# Design review: a minibinder against a Planctomycetes metallophosphoesterase

Target, from Planctomycetes bacterium ADurb.Bin412: MPIPTDNPFHAVEAVLQKIPADVKIIVVDMHAEVTSEKVAMGWFLDGRVSVVFGTHTHVATADETILPKGTAYITDLGMTGPHESVLGRSIDKVLKSLTTQMPYAYSIATGDIRLNGILITVDSVTGKASRIERICVKGTASASAGYDESDGKPSENHSYLY

Starting binder, 65 residues: MIKGIIFHPDRESPVRLTLEQLLELVRLAAKEYLPGATVSIEGEYVVIRHDGDVQRFHPDRPLAN

Predicted complex (target, then binder):
């Protein structure tokens, strides 16, 4: 029976097998809605990569940690973009759509631009992480307006090295 | 030991940042969390250089090779 290509654990395994052995710092982006899959991926990769972080929900989690075998993990980095918003979209359009249950064109919010992420300390010889810290900075520039309908697909992570 | 900043403009997010907006955010982050780092635009990327290490960020792509 063929191995399903949409299994995120098989997909990440295939990518890891292609990474040259002398590459020690490996960073994995787990773009997924389901929290248990993100946490499971962290444990699956513990000791095998430097960092596993999640994306997709746009809401940063307070669960950053260094796993026992030296992998830094956080369930979701959060959104870098306009925070005066509903997950990046203009508040009024989202509220109007949700409260009336009618289809409205959405627009991109522009206020309260922030960078959410993590600061990682990694040993370049071993590839093991020793520290993870959540970071947040607030900018002054407005986000560019844009329209993007690619929502909601679960995705495998991009390796830093690809 | 190497220190690095990780953040991700989610490709499935409707949010799009210009290179200049990304540069501002990255400069602020580096100033606070990576003292001594330099931040510049190189091509389509915002680039952090810190202690001989390089990180590259693109507003539309999650990671660069």
């Amino acid at each position: 029976m063929p191995i399903p290509t949409d299994n995120p654990f098989h997909a990440v395994e295939a990518v890891l097998q292609k990474i040259p052995a002398d590459v020690k710092i490996i960073v994995v982006d787990m773009h997924a809605e389901v929290t248990s899959e993100k946490v499971a991926m962290g444990w699956f990769l513990d000791g095998r990569v430097s960092v596993v972080f999640g994306t997709h929900t746009h809401v940063a989690t307070a669960d950053e940690t260094i796993l026992p075998k030296g992998t830094a993990y956080i369930t979701d980095l959060g959104m870098t973009g306009p925070h005066e918003s509903v997950l990046g979209r203009s508040i009024d359009k989202v509220l109007k759509s949700l409260t009336t249950q009618m289809p409205y064109a959405y627009s991109i919010a522009t206020g309260d631009i922030r960078l959410n992420g993590i600061l990682i300390t990694v040993d370049s010889v071993t590839g093991k992480a020793s520290r993870i810290e959540r970071i947040c900075v607030k900018g002054t520039a407005s986000a560019s307006a844009g329209y993007d309908e690619s929502d909601g697909k679960p995705s495998e992570n991009h390796s830093y090295l690809y | 030991m190497i220190k690095g900043i990780i953040f991700h403009p989610d490709r499935e997010s409707p949010v799009r940042l210009t290179l200049e907006q990304l540069l501002e955010l990255v400069r602020l982050a580096a100033k606070e969390y990576l003292p001594g780092a330099t931040v510049s635009i190189e091509g389509e990327y915002v680039v952090i250089r810190h202690d001989g290490d390089v990180q590259r960020f693109h507003p539309d792509r999650p990671l660069a090779n």

The binder's first strand pairs with the target's strand at Ile118, Ile120 and Val122. The following loop passes target Thr80, Pro82 and Ile108, and the first helix lies against target Ile113, Leu115 and Val137. All structures and outcomes here come from computer modelling and remain untested by experiment.

## The loop and the helix

The first round makes V15Y in the binder's loop, where valine rests on target Pro82. Predicted affinity increases, and Tyr15 is carried forward. The ring keeps Pro82 and adds target Gly81 and Ile108, probably covering nonpolar surface beyond valine's reach.

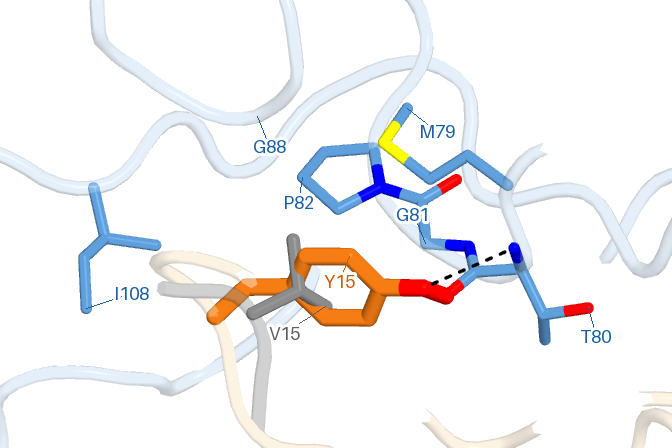
V15Y, with the old side chain gray, the new one orange, and target residues including Gly81, Pro82 and Ile108 blue. In every panel, a dashed line is a polar contact in that particular model; the description keeps to bonds found in a majority of the models.

Q21F replaces a helix glutamine that, in the best design so far, only grazes target Ser144. The result is a predicted loss. Phenylalanine reaches target Ile113 and Ala141, but binder Leu25 loses target Arg114, so the ring may disturb its neighbor's packing.

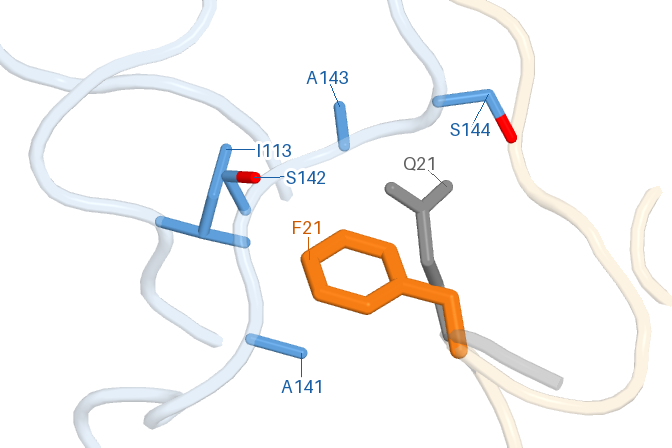
Q21F beside target Ile113, Ala141 and Ser144.

K3Y/Y15R changes the strand lysine lying against target Thr121 and the tyrosine covering target Gly81, Pro82 and Ile108. Predicted affinity is lower. Tyr3 keeps Thr121, while Arg15 keeps Ile108 but turns toward target Tyr147 and Asp148, hydrogen bonding to the Tyr147 backbone. Leaving Gly81 and Pro82 may be costly, though neither substitution is tested alone.

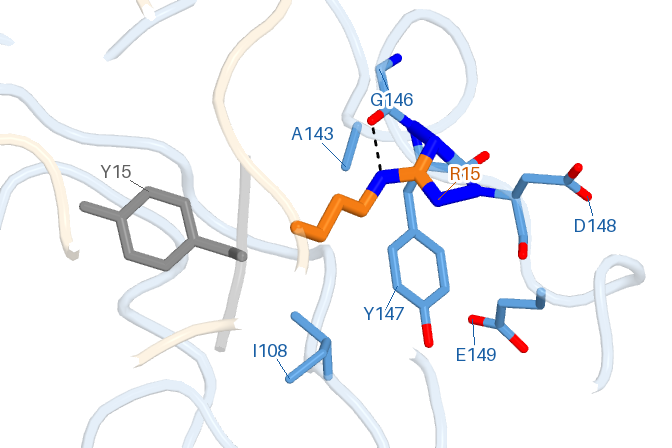
Y15R near target Ile108, Tyr147 and Asp148, with the old binder overlaid on the new pose.

Next, L25R alters a helix leucine nestled against target Ile113, Arg114 and Leu115. Predicted affinity decreases. Arginine hydrogen bonds to the Ile113 backbone and reaches target Val137, but gives up Arg114, and binder Ala29 loses Val137. A charge probably suits this largely hydrophobic patch poorly.

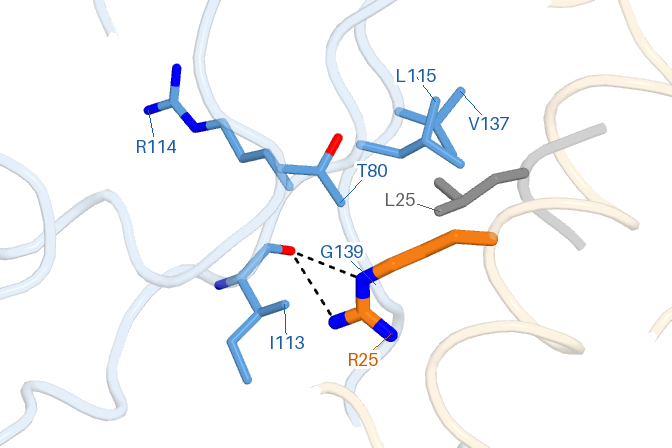
L25R among target Ile113, Arg114, Leu115 and Val137.

In the loop, D10Y/P14D replaces an aspartate that brushes target His31 and His58 and a proline resting on target Arg89. The pair brings a predicted gain and joins the best design so far. Tyr10 settles among target His58, Met79, Pro82, Gly88 and Ile108, with a backbone hydrogen bond to target Thr80. Asp14 has no lasting partner.

Nearby, binder Glu12 forms a salt bridge with Arg89, binder His8 trades its hydrogen bond to target Asp29 for a backbone bond to Thr80, and binder Tyr15 leaves Pro82. Aromatic packing is a plausible cause of the gain, but removing proline may also let the loop resettle, and the effects cannot be separated.

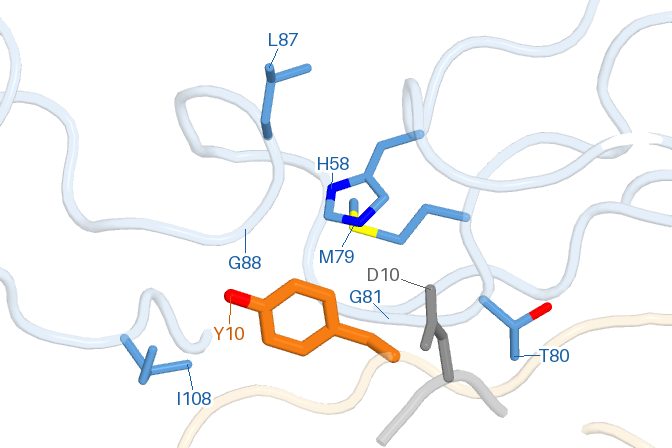
D10Y near target His58, Met79, Thr80 and Ile108, with the old binder overlaid on the new pose.

## The paired strand and its surroundings

K3H/Y33L changes the lysine on target Thr121 and a helix tyrosine touching target Glu133 and Ile135. Predicted affinity falls. His3 adds a hydrogen bond to Thr121, and Leu33 keeps Ile135 while swapping Glu133 for target Leu119. Binder Ile6 loses target Val27 and Val51, and binder Ala29 loses target Val137. Either substitution could be behind this apparently looser fit.

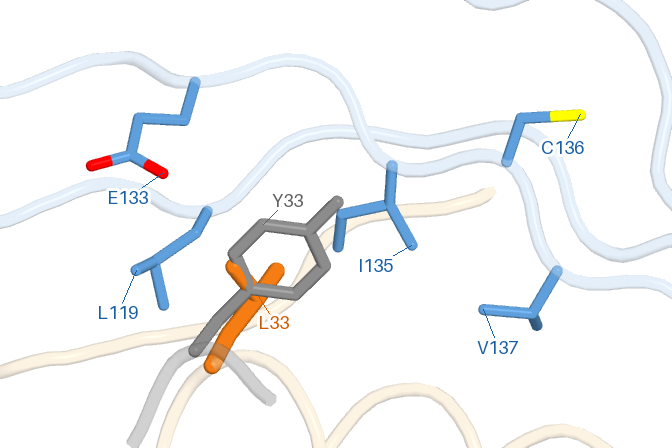
Y33L beside target Leu119, Glu133 and Ile135.

G4R adds a side chain to a strand glycine whose backbone hydrogen bonds to target Ile120. Predicted affinity is higher, so Arg4 stays. The backbone bond persists, no new contact appears, and binder Lys3 loses target Thr121. The contacts do not explain the gain.

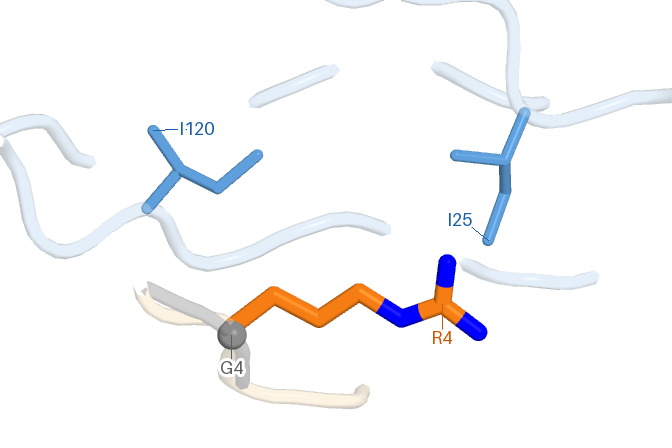
G4R near target Ile25 and Ile120.

L17T shortens a loop leucine that lightly touches target Thr80, Gly81 and Ile113. A predicted loss follows. Threonine holds no steady contact, binder His8 loses its backbone bond to Thr80, and binder Leu25 loses target Arg114. The leucine may brace both loop and helix.

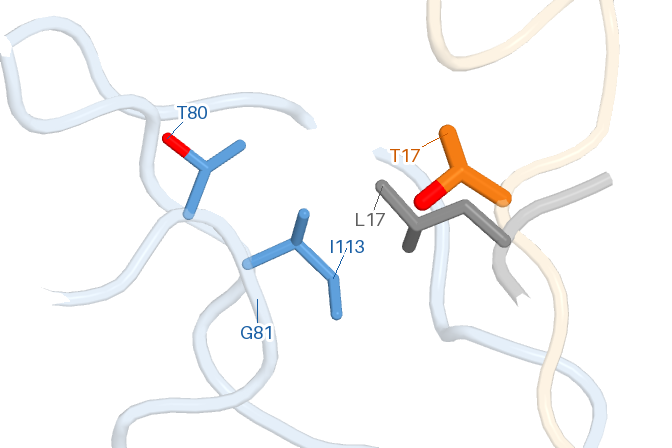
L17T near target Thr80, Gly81 and Ile113.

With R4L, the arginine whose backbone pairs with target Ile120 becomes leucine. Predicted affinity decreases. Leucine keeps the bond and adds packing against Ile120, while binder Tyr33 gains a hydrogen bond to the backbone of target Cys136. These additions leave the loss unexplained. Arginine's length or charge may matter, since both glycine and leucine fare worse.

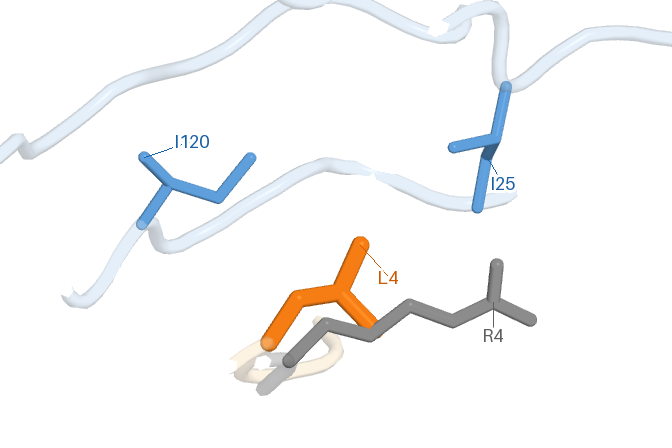
R4L near target Ile25 and Ile120.

I2R replaces a strand isoleucine that touches target Ile25 and Val122 and pairs with the Val122 backbone. Predicted affinity is essentially unchanged, and Ile2 is retained. Arginine preserves the pairing but lies against target Ser124, suggesting that the backbone matters most here.

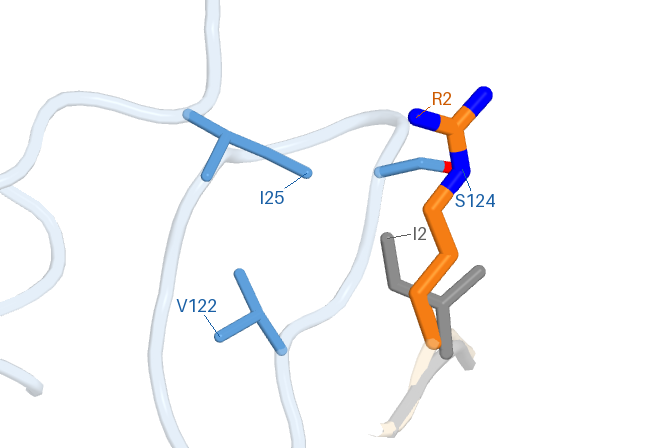
I2R among target Ile25, Val122 and Ser124.

## The aromatic site and the interface margins

Y10F removes the hydroxyl from the ring set among target His58, Met79, Pro82, Gly88 and Ile108. Predicted affinity holds steady, and Tyr10 remains. Phenylalanine reproduces these contacts and the backbone bond to target Thr80, so the hydroxyl appears dispensable.

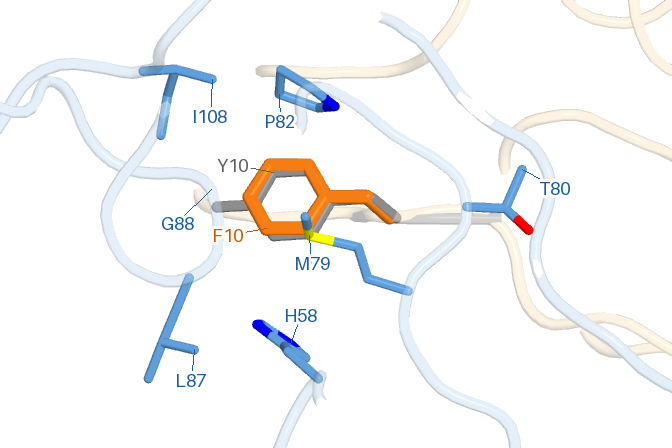
Y10F among target His58, Met79, Pro82 and Ile108.

R4I/L34N changes the arginine paired with target Ile120 and a loop leucine resting on target Leu119. The predicted loss is large. Ile4 keeps the pairing and packs against Ile120, Asn34 finds no stable partner, and binder Ile6 loses target Val51. Giving up Arg4 and the hydrophobic contact at Leu119 may both hurt, but their shares are unknown.

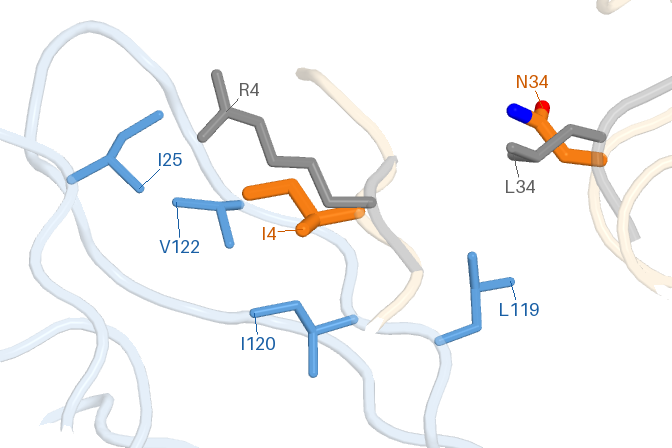
R4I/L34N near target Ile25, Leu119, Ile120 and Val122.

On the helix, E32M replaces a glutamate that skims target Cys136 and Val137. Predicted affinity stays about level, and the substitution is not kept. Methionine leans on Val137, perhaps adding little because binder Leu28 and Ala29 already cover it.

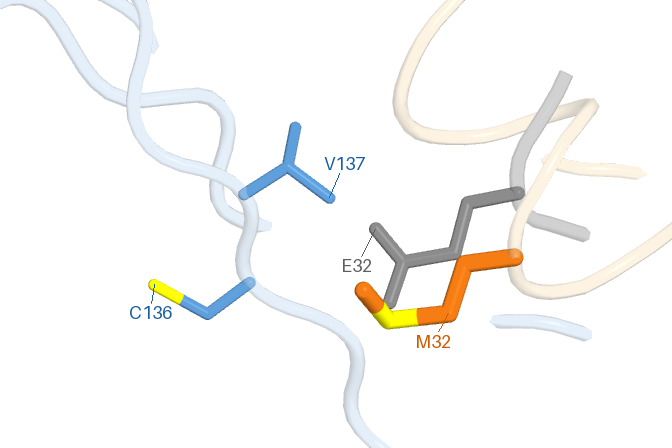
E32M beside target Cys136 and Val137.

I2H revisits the isoleucine on target Ile25 and Val122. There is no clear change in predicted affinity, so isoleucine stays. Like arginine, histidine keeps the Val122 backbone bond and shifts to target Ser124, again suggesting a tolerant position.

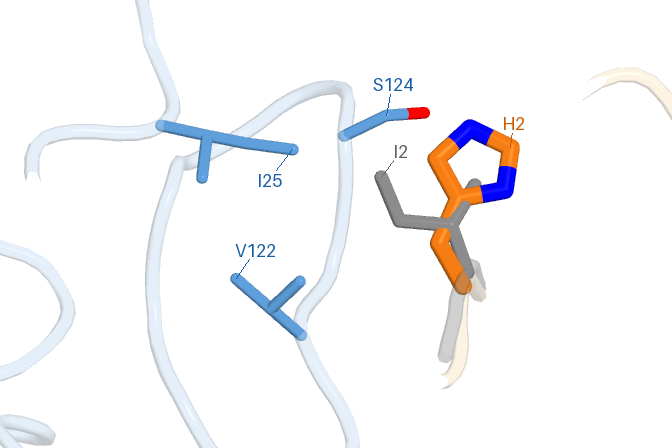
I2H among target Ile25, Val122 and Ser124.

Y15M replaces the loop tyrosine, which by now contacts only target Ile108. Predicted affinity is lower. Methionine also touches Ile108, so the contacts give no explanation. A broad, rigid ring may fit better than valine or the flexible methionine and arginine.

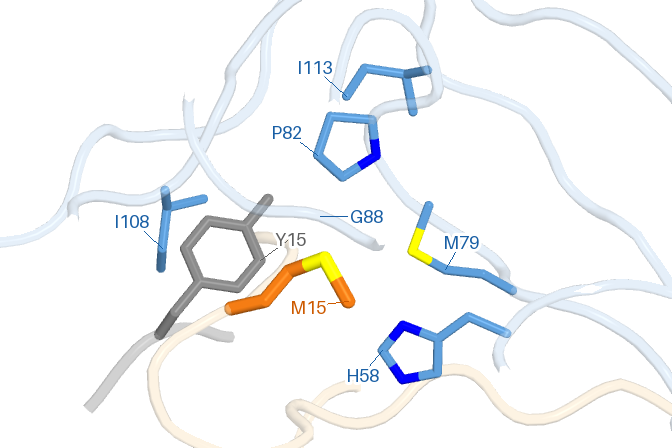
Y15M near target Pro82, Ile108 and Ile113.

E12Q neutralizes the loop glutamate that forms a salt bridge with target Arg89 and touches target Ile108. Predicted affinity is about the same, and Glu12 is retained. Glutamine loses the bridge, keeps Ile108 and adds target Tyr106. Either the bridge contributes little or the new packing offsets it.

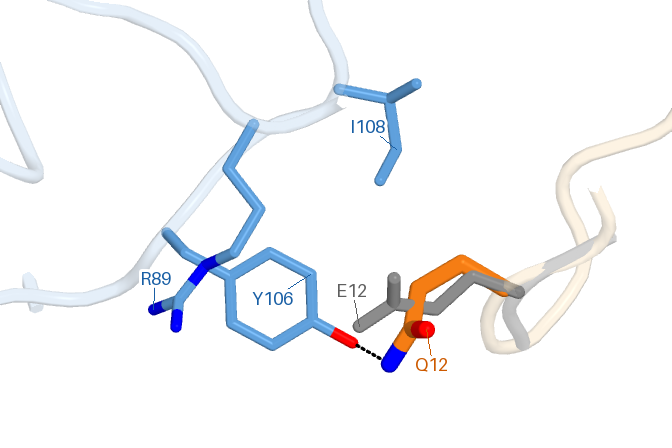
E12Q among target Arg89, Tyr106 and Ile108.

## What the target wants

The best design overall carries G4R/D10Y/P14D/V15Y. Its predicted affinity is far higher than the starting binder's, and its interface is modelled with confidence.

Final binder: MIKRIIFHPYRESDYRLTLEQLLELVRLAAKEYLPGATVSIEGEYVVIRHDGDVQRFHPDRPLAN

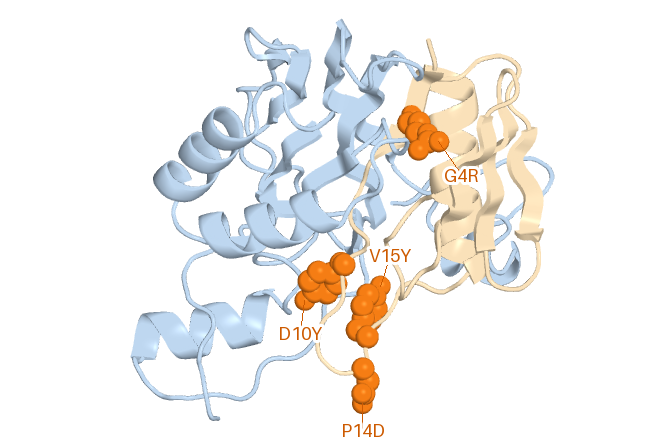
The final complex, with the target pale blue, the binder pale orange and the changed side chains as orange spheres.

The predicted interface rests on backbone pairing of binder positions 2, 4 and 6 with target Val122, Ile120 and Ile118. Binder Ile6, never varied, also packs against target Val27, Val51 and Phe53. The predictions favor arginine at position 4 and tolerate isoleucine, arginine or histidine at position 2.

In the binder's loop, they favor tyrosine or phenylalanine at 10, introduced together with Asp14, and tyrosine at 15, both rings against target Ile108. Position 12 accepts glutamate or glutamine. Leucine is preferred at 17 and at 25, where it meets target Ile113 and Leu115. Binder Tyr33 and Leu34 are worth keeping on target Ile135 and Leu119, though each is changed only within a pair.

The predictions argue against phenylalanine at binder position 21, arginine at 25, threonine at 17, flexible replacements at 15 and branched hydrophobic residues at 4. They also disfavor changes that add a local contact while loosening binder Ile6 or Leu25.